Mutational analysis of a minibinder against a tetracyclin repressor-like domain

A surface that mixes leucines and aromatic rings with charged side chains poses a double problem: a binder must cover the nonpolar groups without depriving the polar ones of partners. The largely helical site examined here was of this kind, and belonged to a tetracyclin repressor-like C-terminal domain-containing protein from unclassified Acidobacteriota. All structures and binding outcomes were computed, and none was measured in an assay.

Target sequence: MTAGALVQRFGSKRELVRAQARYAAATGDIGFGAPRTARLSSPLRALRAVTAVHAKLAESPCAALRNLAYLQNDLADPVLRRHLLRLGRAARARYEQLLADAVLSGELRADTDVRALARMIEVTLGGSYLAWTLYREGPAATHLRKDLDATLRPYLRRGVERAGS

Starting binder, 80 residues: SFLDVLYYSFLINEAKKEIEKMKEEIPKMSDEELEEVAKILAEIIFEKYGEEFGLTKKDFKTLYEIFLDLLKQEREKENK

A model of the two together, with the target as the first chain:
Amino acid sequence: MTAGALVQRFGSKRELVRAQARYAAATGDIGFGAPRTARLSSPLRALRAVTAVHAKLAESPCAALRNLAYLQNDLADPVLRRHLLRLGRAARARYEQLLADAVLSGELRADTDVRALARMIEVTLGGSYLAWTLYREGPAATHLRKDLDATLRPYLRRGVERAGS
Amino acid sequence: SFLDVLYYSFLINEAKKEIEKMKEEIPKMSDEELEEVAKILAEIIFEKYGEEFGLTKKDFKTLYEIFLDLLKQEREKENK
């Protein structure tokens, strides 16, 4: 099969891409799984929504292990690792921005070190995913959410005290 | 987070399955043909996962760039 035949075989997909690109541009710019409206109303709800999307990669222990093996192989490829490093840095920056927004919105304490917290969330959720492939107790989404919330808890702004008005 | 990286690795590996099907043809392709195939691969991924996972126009561009590099890697394997 010639290179021209391959291009011809996929020609009809070009028209679909034009339609989907127009649609995707209308829906927002904030990356995987976090709708723009959730970010505007509650940055921490947006963060939790992204985590729920990530849990779809662990619908079963077999799927989760396969996805970890893919990443292991890709990290050994210098070209792919370079791309994944750029994506990882960009993702961390987006988490830093969400956390900064949560400080401004009053969901997190004003003295929150958002850079340190973003890095800790990254490590914790990666470890949570991996640990789930071992323990397999309940849905992965439940454990990812629990570990995210535990990581956030020290930085949450306390509720209104009972002090009188 | 690290899970964002894992997710891109998943998408990359979906594309690798399609590249494997074309491995005999890729060494014969020009740079312009590889660019067209990379766009088509990104289209396929976007169609399959785009709405369900909230992929954006930026994600499409990112996938295109990665897939073009994968195709160039595959072409380079056959030239050795």

The starting design served as the first running best, and every mutant was made from, and compared with, the running best of the time. Mutations always refer to the binder.

1. G54Q with K61D left predicted binding about level with the running best. In a binder loop, Gly54 had grazed target Gly31, Phe32 and Gly33, whereas glutamine only brushed target Pro35. Position 61, in helix 3, made no lasting contact with either charge. Neither mutation was kept.

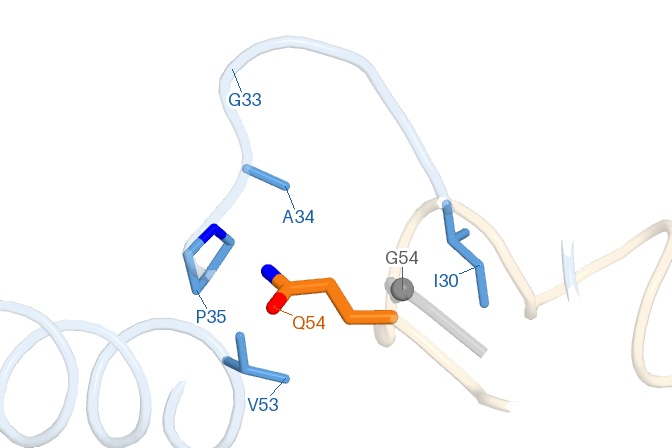
G54Q near target Gly33, Pro35 and Val53, with the old side chain gray, the new one orange and target residues blue. Only one of the repeated predictions is pictured each time, with dashes for its possible hydrogen bonds; the text counts only contacts that most of the models share.

2. The predicted change in binding for G54Q with K57D was negligible. Gln54 lay lightly against target Gly31 and Phe32, and neither lysine nor aspartate at position 57, in helix 3, held on to the target. The starting design was retained.

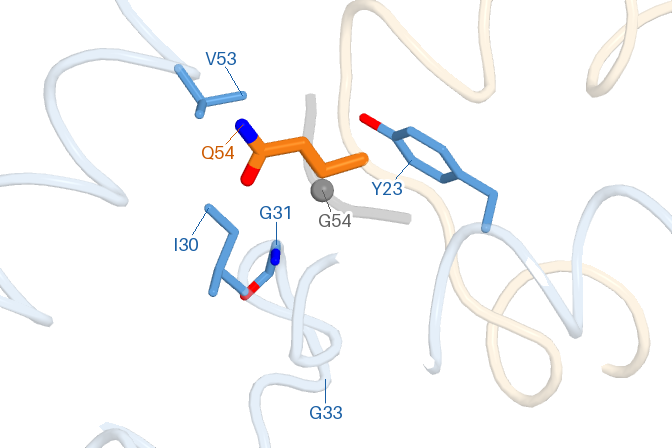
G54Q with target Ile30, Gly31, Gly33 and Val53.

3. Mutant G54Q/T62N behaved in the model as an improved binder. In helix 3, Thr62 had packed against target Leu87; asparagine preserved that contact and added a hydrogen bond to target Arg86, for which its amide oxygen is a natural acceptor. Gln54 remained peripheral. The earlier neutral results with G54Q suggested that Asn62 mattered more, although it was never tested alone. Both mutations were carried forward.

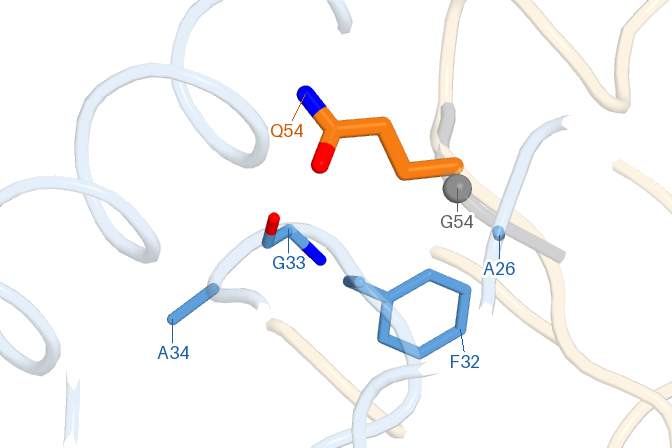
G54Q beside target Phe32, Gly33 and Ala34.

4. With K57D and K58E, predicted binding stayed flat. Neither helix 3 lysine had engaged the target consistently, and of their replacements only Glu58 reached it, brushing target Arg94. Charge appeared to matter little here, and the running best stood.

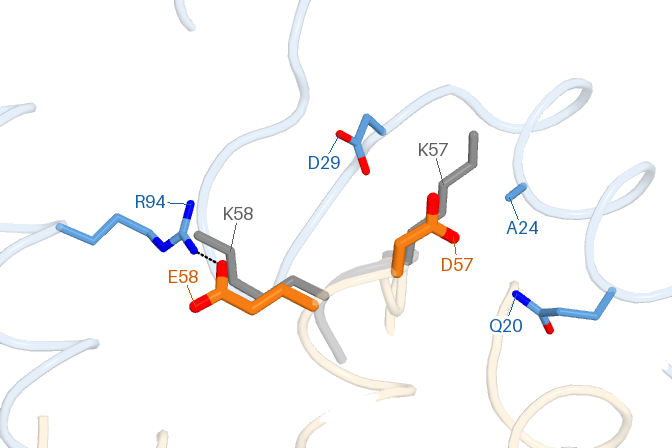
K57D and K58E with target Ala24, Asp29 and Arg94.

5. For I12Y with T56V, the computed change in binding was a large decrease. Ile12, in helix 1, had packed against target Leu80. Tyrosine also pressed on target Asp74, whose salt bridge to binder Lys16 disappeared, so the ring may have crowded a polar site. In the loop, Val56 lost threonine's contact with target Gly31 and merely grazed target Ala24. Either mutation could have contributed, and both were discarded.

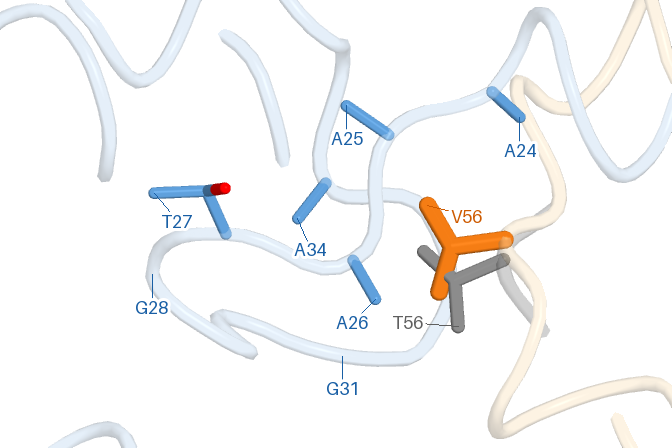
T56V among target Ala24, Ala25 and Gly31.

6. Mutant K16Q/D69S was predicted to be a compromised binder. Neutral glutamine in helix 1 could not reproduce the salt bridge from Lys16 to target Asp74. In helix 3, Ser69 still hydrogen-bonded to target His83 but lost aspartate's packing on target Val79, and binder Gln73 lost its hydrogen bond to target Asp77. A thinner polar network plausibly explained the decline, and the pair was rejected.

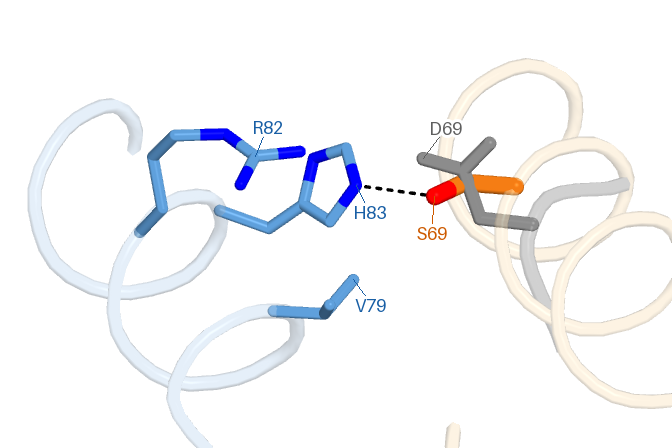
D69S with target Val79, Arg82 and His83.

7. L6R with D69N sent predicted binding far below the running best. Binder Leu6, in helix 1, had nestled among target Leu57, Asn67, Leu68, Leu71 and Tyr129. Arginine retained only Tyr129 from that set, reaching instead to the backbone of target Gly126, and the binder shifted position. Burying a charge in this mostly nonpolar pocket was probably costly, but Asn69 also lost target Val79 while keeping the bond to His83. Neither mutation was adopted.

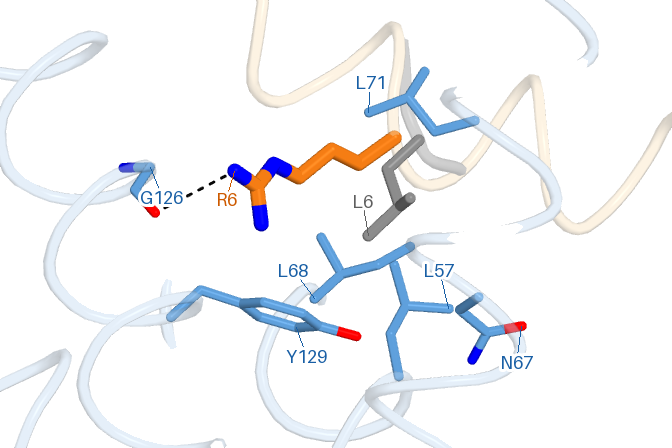
L6R amid target Leu57, Leu68, Leu71, Gly126 and Tyr129.

8. The modelled effect of V5I with N13L, both in helix 1, was a decrease in binding. Isoleucine extended valine's contact with target Leu84 to Leu71 and Leu87. Leu13 stayed on target Tyr70 but could not replace asparagine's hydrogen bond to Asp74, and binder Ser9 lost its bonds to the backbone of target Tyr70 and Leu71. The added packing apparently failed to offset these losses, and the mutant was dropped.

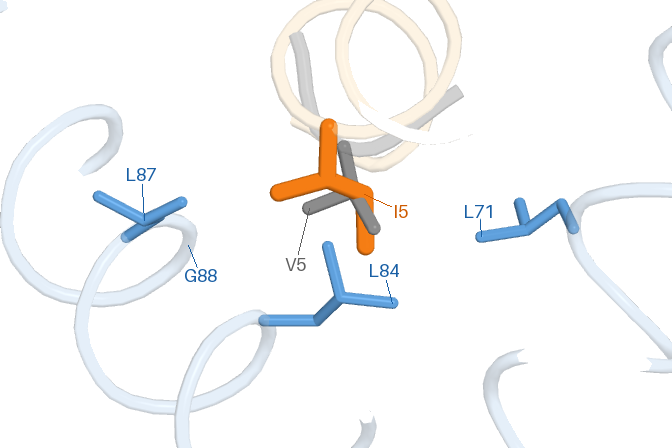
V5I with target Leu71, Leu84 and Leu87.

9. Mutant F10D/E33Y emerged from the prediction as a severely compromised binder. In helix 1, aspartate still touched target Leu57, but offered it a carboxylate in place of the Phe10 ring, a likely penalty. Binder Ser9 again lost its bonds to the target backbone. In helix 2, Tyr33 packed on target Ala3 and Val7, where glutamate had only skimmed the surface. The two effects could not be separated, and neither mutation was kept.

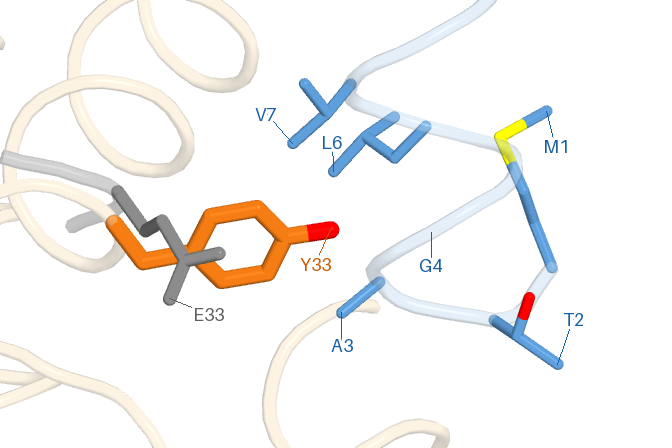
E33Y near target Ala3, Leu6 and Val7.

10. E52L with L55H left predicted binding essentially unchanged. In helix 2, Glu52 had made a backbone hydrogen bond to target Lys56 while lying near the like-charged target Glu59; leucine simply packed against Lys56. In the loop, His55 gave up leucine's contact with target Phe32. These changes may have been minor or may have cancelled, and the running best remained.

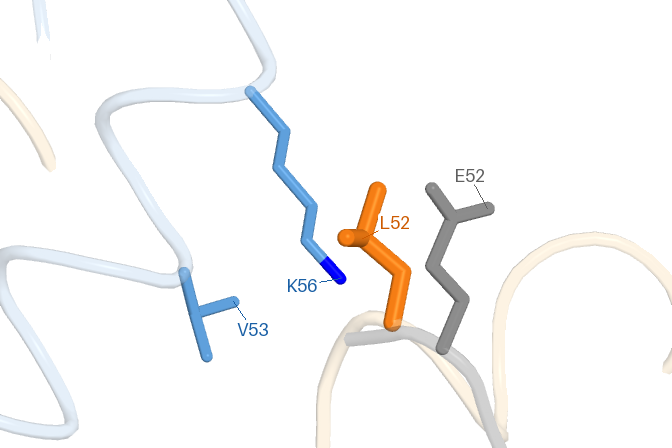
E52L beside target Val53 and Lys56.

11. No appreciable change in binding was computed for E25Q with L70V. In helix 1, Gln25 exchanged glutamate's salt bridge to target Arg9 for packing on target Met1. In helix 3, the shorter Val70 scarcely reached target Leu80, on which leucine had rested. Both original contacts seemed dispensable, but the mutant was not adopted.

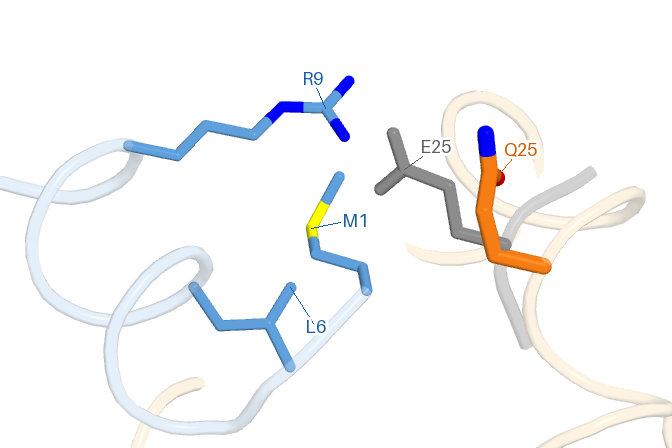
E25Q with target Met1, Leu6 and Arg9.

12. Mutant V37S/E47R was modelled as equivalent to the running best. Both positions lay in helix 2. Serine loosened valine's contact with target Leu6, although binder Met22 and Ile40 now packed there. Arg47 approached the like-charged target Arg22, which glutamate had only brushed, perhaps with water screening the repulsion. Neither mutation was carried forward.

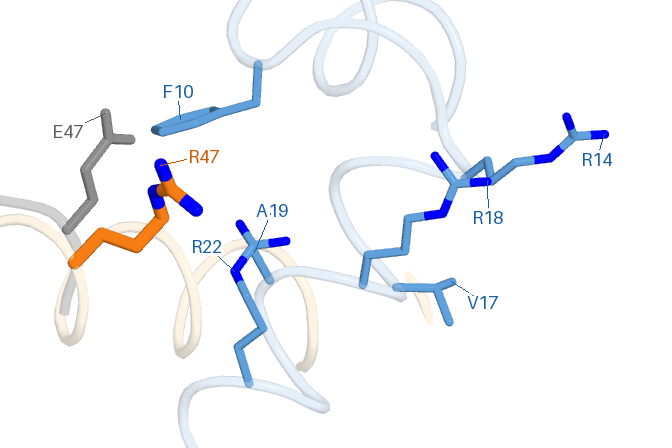
E47R near target Arg14, Arg18 and Arg22.

13. With E43K and E47K in helix 2, predicted binding held steady. Neither glutamate had been firmly engaged in the running best. Lys43 packed on target Tyr23, Lys47 made a backbone hydrogen bond to it, and the binder shifted. The new contacts brought no evident advantage, and the glutamates were retained.

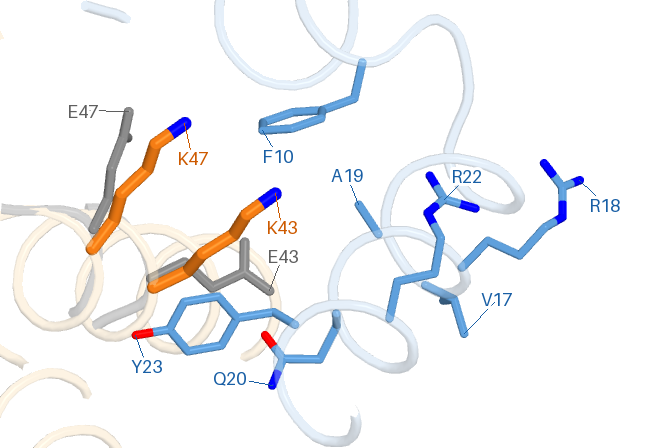
E43K and E47K with target Arg18, Arg22 and Tyr23.

14. The predicted change in binding for Y7M with K57D was an increase. In helix 1, Tyr7 had packed on target Phe32 and Leu57; methionine lay against target His54 instead, as binder Asp4 now also did. Asp57 only grazed target Ala21 and Ala25. Because K57D had appeared in neutral mutants before, the flexible methionine fitting beside His54 was the likelier cause, though this remained an inference. Both mutations entered the running best.

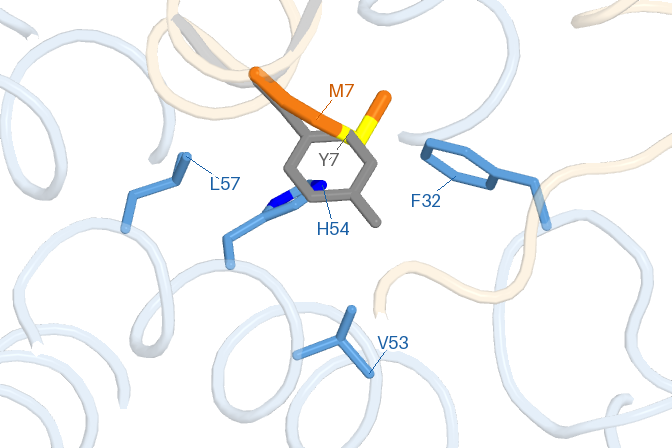
Y7M among target Phe32, His54 and Leu57.

15. Mutant N13L/D69T behaved computationally as a much poorer binder. Leu13 again forfeited the hydrogen bond to target Asp74. Thr69 kept the bond to target His83 but lost both the packing on Val79 and the salt bridge to Arg82 that aspartate made in this background. Binder Asp4 and Met7 also lost their packing on target His54. The polar losses echoed earlier declines, and the mutant was rejected.

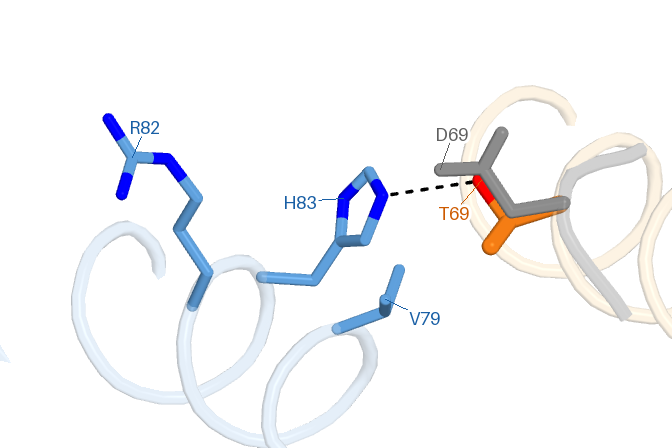
D69T beside target Val79, Arg82 and His83.

16. S1G with E52K gave predicted binding comparable to the running best. At the binder's N-terminus, glycine reduced serine's packing on target Tyr95 and Glu122 to glancing contact. Lys52 kept the contacts with target Lys56 and added a salt bridge to target Glu59, without net benefit. The running best was unchanged.

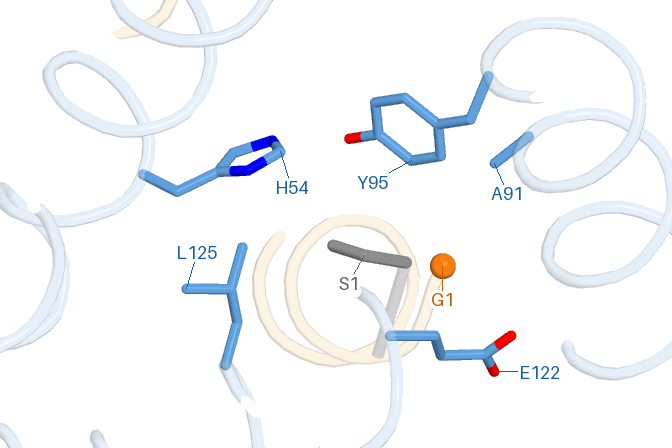
S1G with target Ala91, Tyr95 and Glu122.

The best design overall was mutant 14, which carried Y7M, G54Q, K57D and T62N. It was predicted to bind better than the starting design, and its interface was modelled with confidence.

Final sequence: SFLDVLMYSFLINEAKKEIEKMKEEIPKMSDEELEEVAKILAEIIFEKYGEEFQLTDKDFKNLYEIFLDLLKQEREKENK

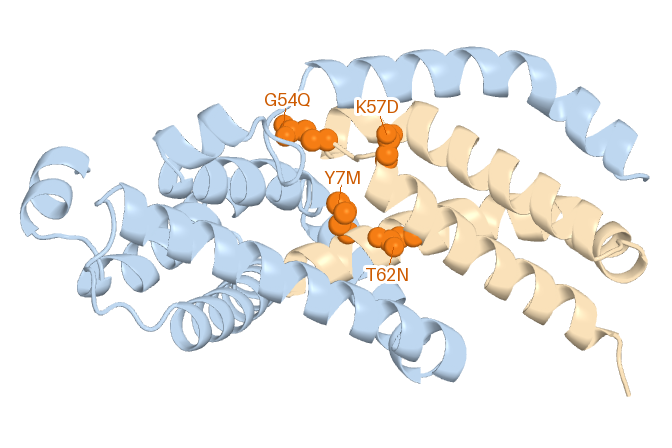
The final complex, with the target pale blue, the binder pale orange and side chains differing from the start as orange spheres.

Taken together, the predictions favored a nonpolar face on binder helix 1, with Leu6 in the pocket around target Leu68, Leu71 and Tyr129, Phe10 on target Leu57, and methionine at position 7 beside target His54. Binder Phe2 and Leu3 extended this face but were never varied. Next to it, the favored designs surrounded target Asp74 with hydrogen-bond donors at Ser9 and Asn13 and a positive charge at Lys16. On helix 3, they placed Asp69 against target Arg82 and His83, and Asn62 against target Arg86. The tested mutations at binder positions 1, 25, 37, 43, 47, 52, 55, 58, 61 and 70 made little difference. Since mutations were always paired, individual assignments remained provisional, but the predictions argued against charge at positions 6 and 10, a bulky ring at 12, removal of the partners of target Asp74, and a neutral residue at 69.